Q: How does a small helical binder grip a surface made of glycines, alanines, prolines and a few aromatic rings, where much of the polar chemistry is bare backbone? That is the problem at this site on a carboxypeptidase regulatory-like domain-containing protein from Gimesia.

The target: MTDWYHRRFGNRLLSELCLLMTACCLSSCSSQEAGPTLVPVSGMVRVNGEPLPKVGISFRPDAEQGNTAPYQPGGAADDTGKYELIAAAKNGAPPGWYKVVVFPYTPPPGSGAPKVKLPTFDKKYSDPATTELRIEVKADAPPGAYDLELK

The starting 67-residue minibinder: SEERREEMKKKFRKKLKEYAKYLKKTMEANIDQFDVYYNELVKSFSKVLDAETIEEIYKQVKKEIFQ

Predicted starting complex, target first:
């Protein structure tokens, strides 16, 4: 009874658990290769040099420039006009060229935001067919590379 | 903690469904508005929820409300 209770079962269980853990780790490593490569993207949005807060931003892959990523990275400008992109539920965007659209954004009434009049800017920036905003997302971009200047 | 994760899943789903219903009710069923709100929620909820869970909830709400 004493040998069964403390020594023999413990040694066998530890040995078998080690083997099972090794197999599980290999399988888990193989499963983790499916995610997209993302580059962090943040910047300031301005209209005529003034901060443009509370707009939605959508990066549309520019297939004519070779960007076939299956995501439309996006975010909203905060109260200072700063934005950060999300793609695939993670921070950042796949590398490549994008057409950038900017549109008025109103969060839901219960989100803590007061009633806010929509900001005004040229409608050409809200349509991927007419927007002049072009950005290349790449890993070595300097700060400010993703700033958006609307006129 | 697992309890915090489950609370965050319920809260995330609820926020997305409420906004999706708001957009549908106002006849502004604009997927761009929904996607911006979704991406903004991800910034905070990704601290507790993994990306696969977040994307699954997004797909379920989108299908349920905008289909």
């Amino acid at each position: 009874m004493t040998d069964w209770y403390h020594r023999r079962f413990g040694n066998r269980l530890l040995s078998e658990l080690c083997l099972l853990m090794t197999a599980c780790c290999l399988s888990s490593c193989s499963s983790q290769e499916a995610g997209p490569t993302l580059v962090p993207v943040s910047g300031m949005v301005r209209v005529n040099g003034e901060p443009l807060p509370k707009v939605g931003i959508s990066f549309r892959p520019d297939a004519e420039q070779g960007n076939t990523a299956p995501y439309q990275p996006g975010g909203a400008a905060d109260d200072t006009g700063k934005y950060e992109l999300i793609a695939a539920a993670k921070n950042g965007a796949p590398p490549g060229w994008y057409k950038v659209v900017v549109f008025p954004y109103t969060p839901p009434p219960g989100s803590g935001a007061p009633k806010v009049k929509l900001p005004t800017f040229d409608k050409k920036y809200s349509d991927p067919a007419t927007t002049e905003l072009r950005i290349e997302v790449k890993a070595d971009a300097p700060p400010g590379a993703y700033d958006l200047e609307l006129k | 903690s697992e309890e915090r994760r489950e609370e965050m899943k319920k809260k995330f789903r609820k926020k997305l469904k409420e906004y999706a219903k708001y957009l549908k009710k106002t006849m502004e069923a604009n997927i761009d508005q929904f996607d911006v709100y979704y991406n903004e929620l991800v910034k905070s909820f990704s601290k507790v929820l993994d990306a696969e869970t977040i994307e699954e909830i997004y797909k379920q709400v989108k299908k349920e409300i905008f289909q």

A: Nothing here is measured in a lab; the structures and the effect of every edit are computed. The binder's second helix lies across the target's strands, its first meets a proline-rich loop, and its third meets the loop around target A89. Edited positions are always the binder's, and each step is compared with the running best.

Q: The first step is Y to W at position 22 and E to W at position 55. Y22 rests against target P109, and E55 against target A88. Is the pair likely to strengthen binding?

A: No, it probably weakens it, so the starting design stays. W22 adds target T106 and W55 adds target Y71. The wider contact doesn't explain the loss, and neither edit can be singled out.

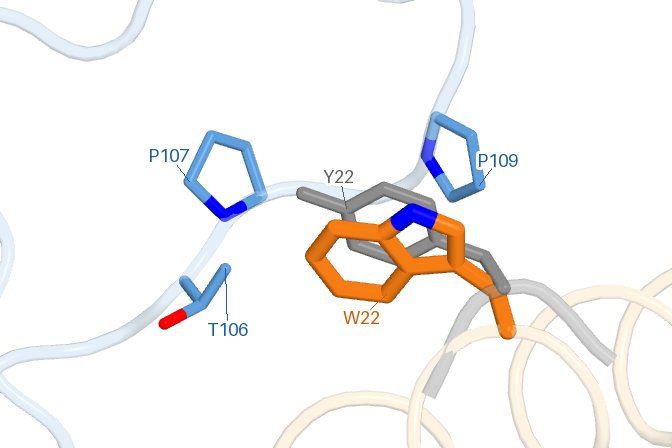
Y to W at position 22 beside target T106, P107 and P109, with the old side chain gray, the new one orange and the target's residues blue. These views use one predicted model apiece and draw its polar contacts as dashes; the text counts only contacts that most of the models share.

Q: Next come I to L at position 31, which has no lasting target contact, and I to M at position 54, which touches target A89. Is this variant affinity-enhancing, affinity-reducing or neutral?

A: Affinity-enhancing, by prediction, and both edits enter the running best. L31 stays off the target, M54 still touches A89, and binder A51 now reaches A89 too. Flexible methionine may let the third helix settle against that loop, though L31 could contribute indirectly.

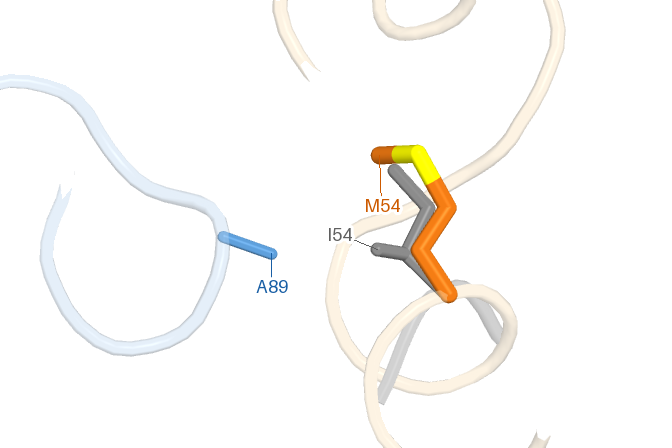
I to M at position 54 beside target A89.

Q: K43 hydrogen-bonds to the backbone of target E84 and lies against E84 and I86. Does K to F at position 43 improve or worsen binding?

A: It worsens predicted binding greatly. F43 touches only E84. A ring cannot donate lysine's hydrogen bond, and it probably suits an acidic neighbor less well than a positive charge does.

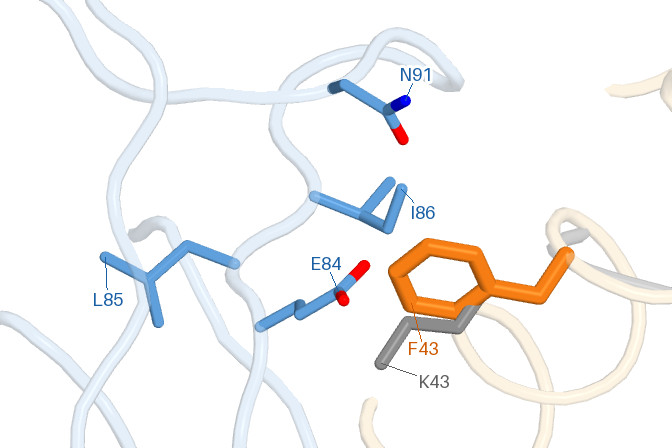
K to F at position 43 among target E84, L85, I86 and N91.

Q: Y38 only grazes target A89. Would you keep R to replace it, that is, Y to R at position 38, or drop the edit?

A: Drop it; predicted binding suffers. R38 has no stable target contact. So little is lost directly that the cause may lie within the binder, where the ring could support the helices.

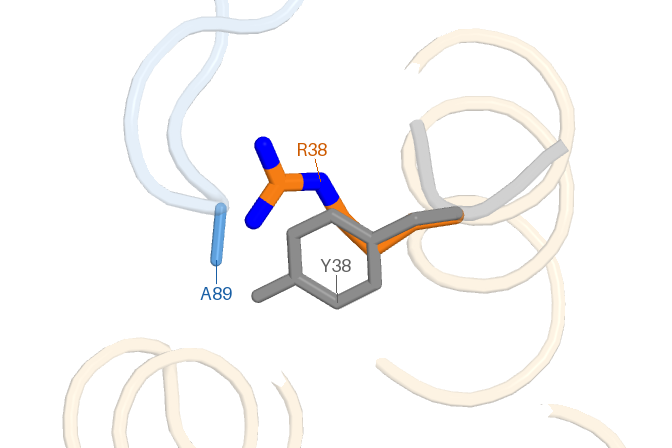
Y to R at position 38 near target A89.

Q: M27, in a binder loop, brushes target T106. Is M to G at position 27 likely to strengthen binding?

A: Yes, likely, and G27 joins L31 and M54 in the running best. Glycine makes no steady contact itself, but binder Q33 gains a hydrogen bond to T106. Removing bulk or loosening the loop may let Q33 reach its partner.

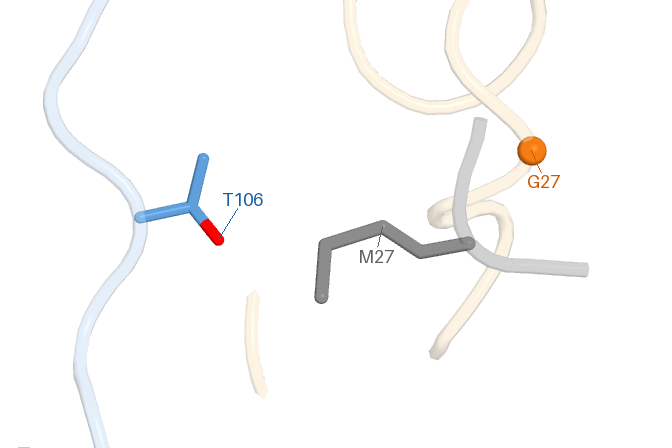
M to G at position 27 near target T106.

Q: Now Y to L at position 37 and E to D at position 55. Y37 lies against target P108, and E55 against target A88 and A89. How would you classify this variant?

A: Strongly affinity-reducing in the prediction. L37 touches target Y105 and P108, while the shorter D55 scarcely reaches its alanines. Binder Y19 loses its hydrogen bond to the target T106 backbone, and binder Q33 and V42 each lose a contact. Both ends of the interface seem to loosen, and either edit could be responsible.

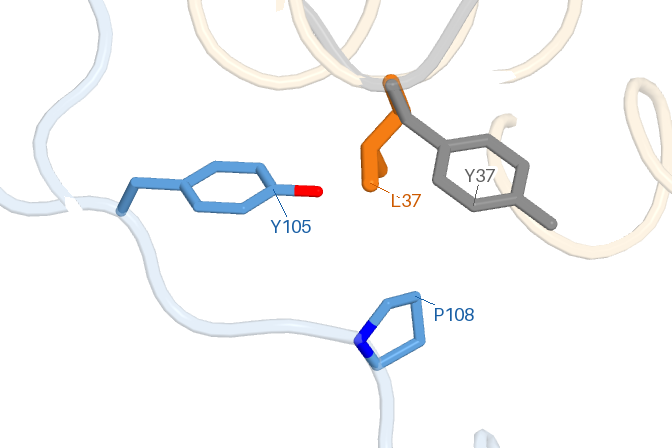
Y to L at position 37 beside target Y105 and P108.

Q: What about Y to D at position 37 alone, again replacing the ring against target P108? Better or worse?

A: Worse, as modelled. D37 hydrogen-bonds to target Y105 and still touches P108, but binder Y19 and Q33 each lose a hydrogen bond to target T106. The Y19 bond disappears with both leucine and aspartate here, suggesting that the ring helps hold the proline-rich loop in register.

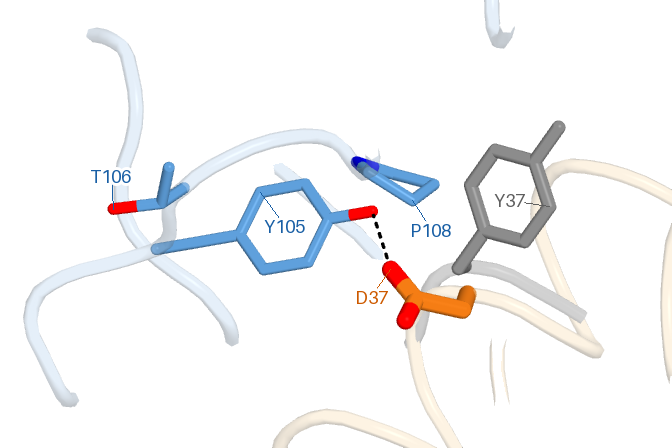
I to D is not involved in this view of Y to D at position 37 beside target Y105, T106 and P108.

Q: I57, in the third helix, makes no regular contact with the target. Would you keep or drop I to V at position 57?

A: Either would do; predicted binding doesn't shift, and I57 stays. Valine is also clear of the target, and the binder apparently tolerates one carbon fewer.

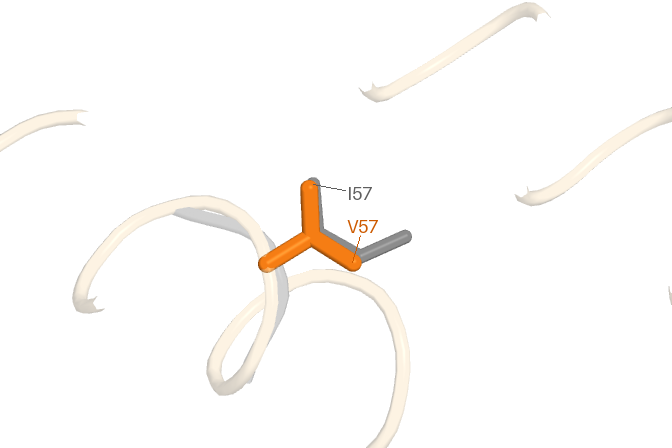
I to V at position 57, with no target residue close enough to draw.

Q: Take S to R at position 46 with K to Q at position 59. Neither old residue holds a target contact. Are they likely to strengthen binding?

A: No, they are probably neutral, and neither is carried forward. R46 forms a salt bridge with target E84, Q59 stays away from the target, and binder E55 loses target A89. An exposed salt bridge may barely repay the cost of shedding water and fixing a long side chain.

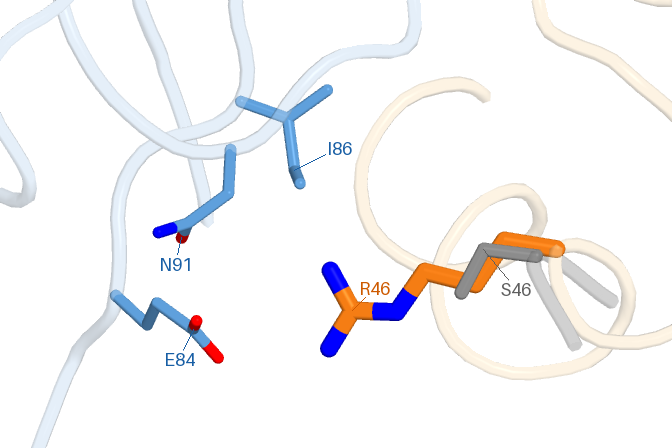
S to R at position 46 near target E84, I86 and N91.

Q: Next are N to D at position 39 and E to Q at position 40. N39 hydrogen-bonds to the backbone of target G74 and touches I86, while E40 hydrogen-bonds to the backbone of target A76. Enhancing, reducing or neutral?

A: Affinity-reducing, by a large predicted margin. Both residues still touch their partners, but both hydrogen bonds vanish, as does the one from binder K43 to target E84. Aspartate lacks asparagine's donor group, and glutamine is a weaker acceptor for a backbone NH than glutamate. Either change could matter.

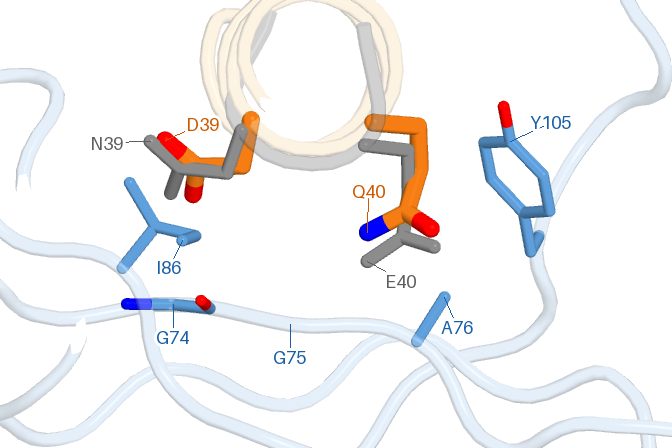
N to D at position 39 and E to Q at position 40 beside target G74, G75, A76, I86 and Y105.

Q: E18 just skims target P109, and E40 has its bond to target A76. Does E to F at position 18 with E to A at position 40 improve or worsen binding?

A: It is predicted to worsen it severely. F18 settles against P109 and binder K43 gains a salt bridge to target E84, but A40 loses contact, and binder V36 comes away from target G56 and A76. Losing the E40 bond plausibly unseats the middle of the helix, although F18 may share the blame.

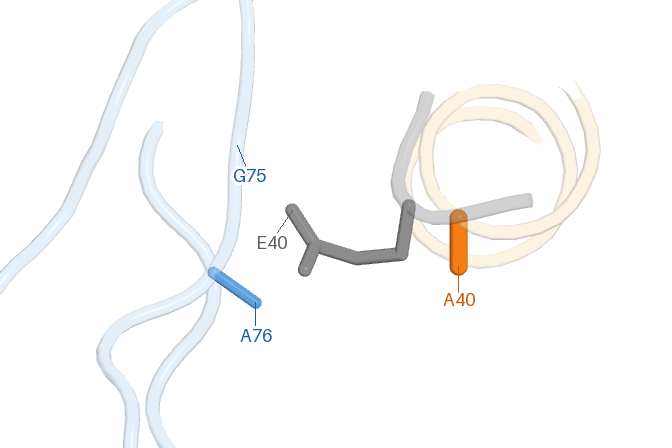
E to A at position 40 beside target G75 and A76.

Q: N to A at position 39 replaces the residue that bonds to target G74 and touches target I86. Keep it or drop it?

A: Either way, computed binding is about level, so N39 remains. A39 keeps I86 and gives up G74, while binder V36 picks up target G75. That hydrogen bond seems dispensable, which points to Q40 or the new charge on D39 in the earlier pair.

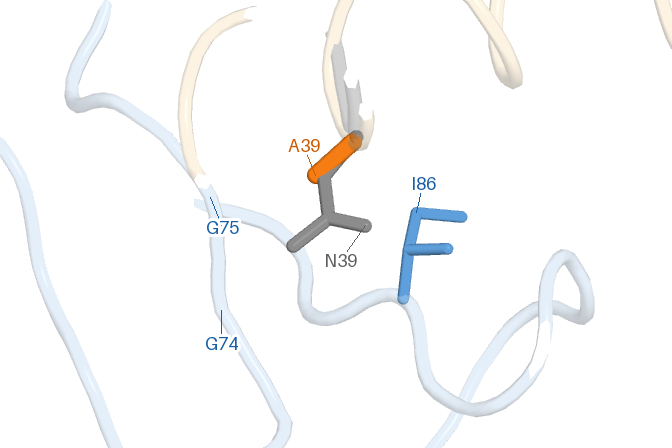
N to A at position 39 beside target G74, G75 and I86.

Q: D32 forms a salt bridge with target R60 and touches target F103. Is D to N at position 32, with E to A at position 40 replacing the partner of target A76, likely to strengthen binding?

A: No, it probably weakens it a great deal. N32 keeps F103 but makes only a hydrogen bond to R60, and A40 again loses contact. Binder K43 trades its backbone bond to target E84 for a salt bridge. E40 is the common thread with earlier large losses, but D32 changes here too.

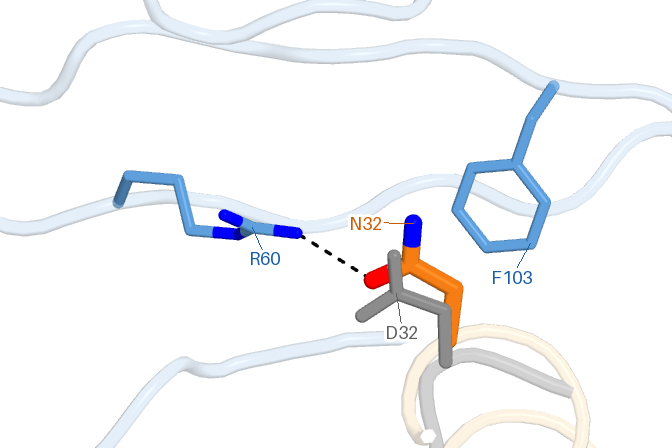
D to N at position 32 beside target R60 and F103.

Q: How would you classify K to A at position 43 with A to G at position 51? K43 engages target E84 and I86, and A51 sits against target A89 and K90.

A: Heavily affinity-reducing, according to the prediction. A43 no longer reaches the target, G51 hardly meets A89, and binder V42 and M54 lose I86 and A89 respectively. This fits the cost of replacing lysine with phenylalanine, though glycine may also destabilize the third helix.

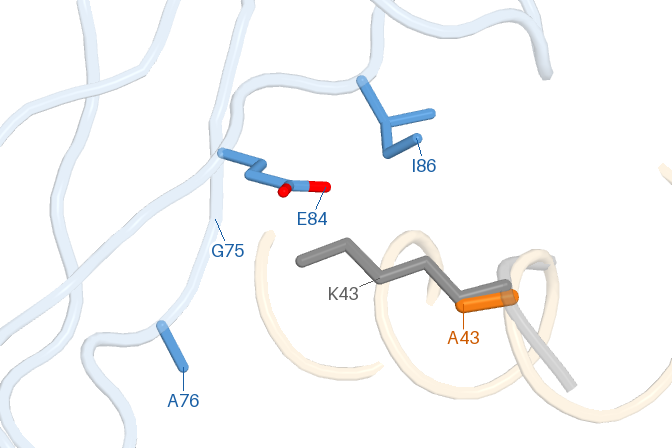
K to A at position 43 near target G75, A76, E84 and I86.

Q: Now E to Y at position 40 and A to K at position 51, replacing the partner of target A76 and the methyl against target A89 and K90. Does binding improve or worsen?

A: It worsens sharply in the model, which finds no reliable bound arrangement, so no new contacts can be read. Tyrosine may crowd the strand, and lysine may crowd the loop or repel K90, but these are guesses.

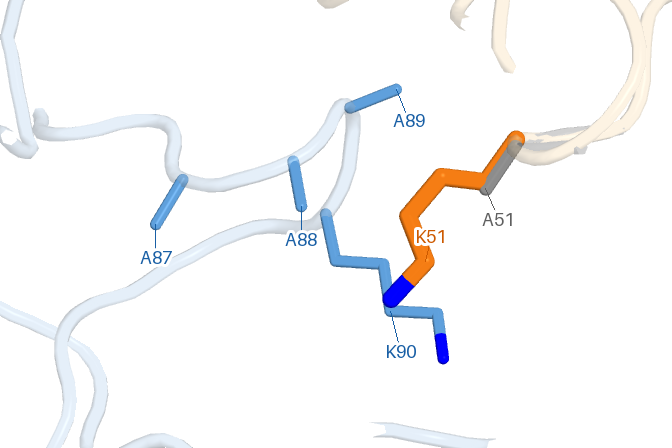
A to K at position 51, laid onto the earlier design's pose, near target A87, A88, A89 and K90.

Q: Would you keep or drop Y in place of the asparagine against target G74 and I86, that is, N to Y at position 39?

A: It makes little predicted difference, and the running best is unchanged. Y39 hydrogen-bonds to the backbone of target Q72 and spreads over P73, G74, G75 and I86, while binder Y22 loses target T106. With alanine also neutral, this position seems to have room to spare and little to gain from filling it.

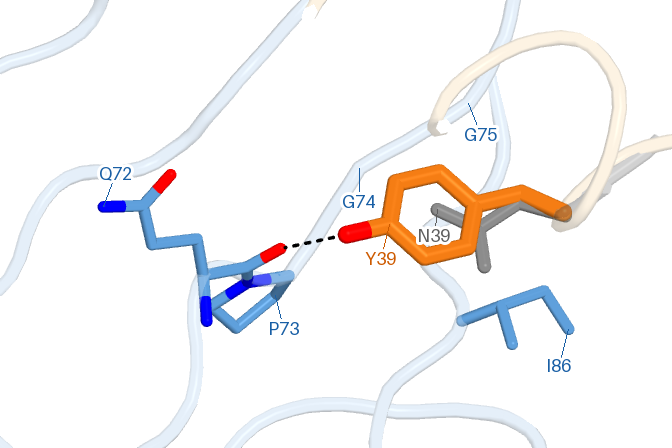
N to Y at position 39 beside target Q72, P73, G74, G75 and I86.

Q: D32 pairs with target R60 and touches target F103. Is D to A at position 32 likely to strengthen binding?

A: No, it probably weakens it. A32 keeps F103 but loses the salt bridge, and binder Q33 loses some contact with target T106. This single edit suggests that the negative charge facing R60 is useful.

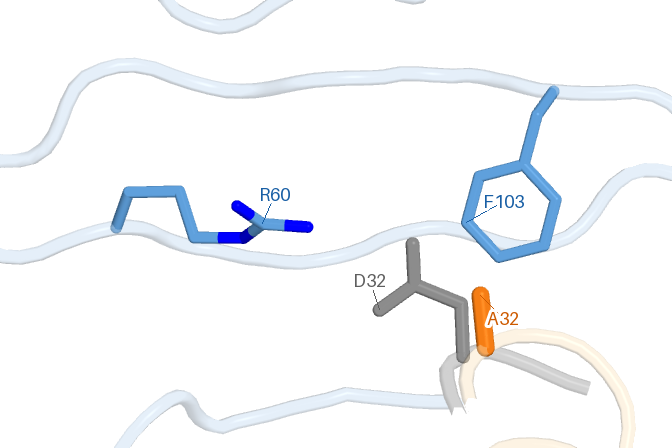
D to A at position 32 beside target R60 and F103.

Q: A51 sits against target A89 and K90. Is A to S at position 51 enhancing, reducing or neutral?

A: Neutral, as predicted, so A51 stays. Serine keeps both contacts and adds a hydrogen bond to the A89 backbone. It seems small enough to fit, with the new bond perhaps only replacing one to water.

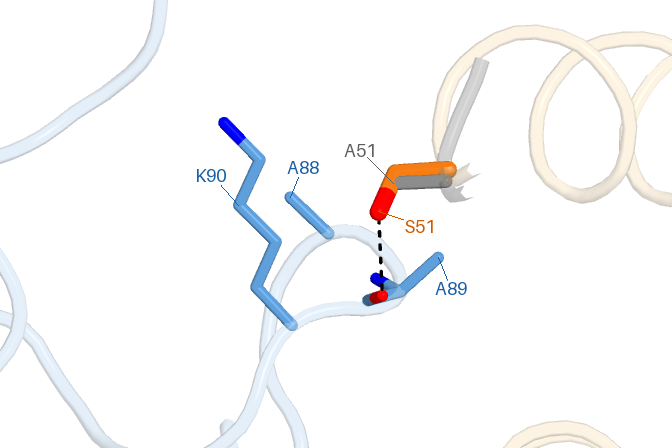
A to S at position 51 beside target A88, A89 and K90.

Q: Y38 lightly touches target A89, and N39 meets target G74 and I86. Does Y to R at position 38 with N to Y at position 39 improve or worsen binding?

A: It worsens predicted binding substantially. R38 grazes target A88 and A89, and Y39 repeats its broad contact and its bond to target Q72. However, binder K43 loses its backbone bond to target E84, and binder V42 and Q33 lose contacts. R38 is the likelier cause given the single edits, but the larger loss hints that the two together shift the helix.

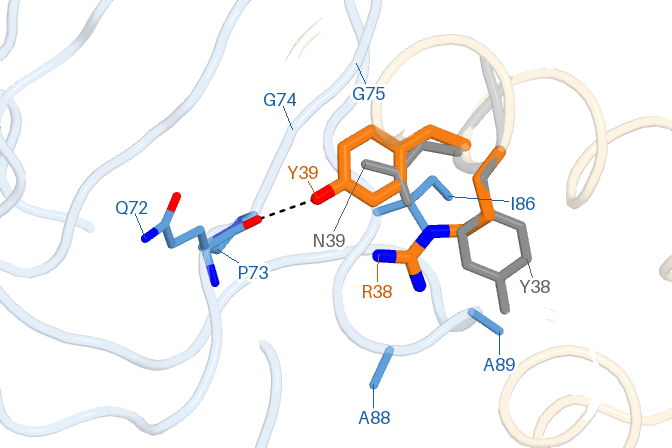
Y to R at position 38 and N to Y at position 39 near target Q72, P73, G74, G75, I86, A88 and A89.

Q: Which design is best overall?

A: The one carrying G27, L31 and M54. It is predicted to bind far better than the start, with a confidently modelled interface.

Its sequence: SEERREEMKKKFRKKLKEYAKYLKKTGEANLDQFDVYYNELVKSFSKVLDAETMEEIYKQVKKEIFQ

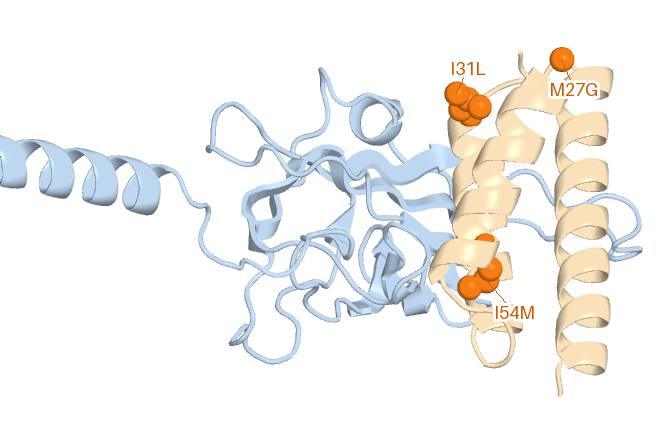
The whole final complex, with the target pale blue, the binder pale orange and the side chains that differ from the start as orange spheres.

Q: What does this target want from a binder?

A: The predictions favor a second helix with well-placed polar groups: an acid at 32 for target R60, lysine at 43 for target E84, and glutamate at 40 for the target A76 backbone. Every variant lacking E40 fares far worse, though each carries another edit. Binder V36 and V42 supply compact nonpolar contact, but are never varied.

At the proline-rich loop, the predictions favor tyrosine at 37 and glycine at 27, with binder Y19 and Q33 bonding to target T106. Near target A89, they favor tyrosine at 38, alanine or serine at 51, and methionine at 54, whose gain is shared with L31. Position 39 accepts alanine or tyrosine as well as asparagine.

They argue against stripping the charges at 32, 40 and 43, replacing the rings at 37 and 38, or adding bulk just to enlarge the interface. On this surface, an extra contact often brings no predicted gain.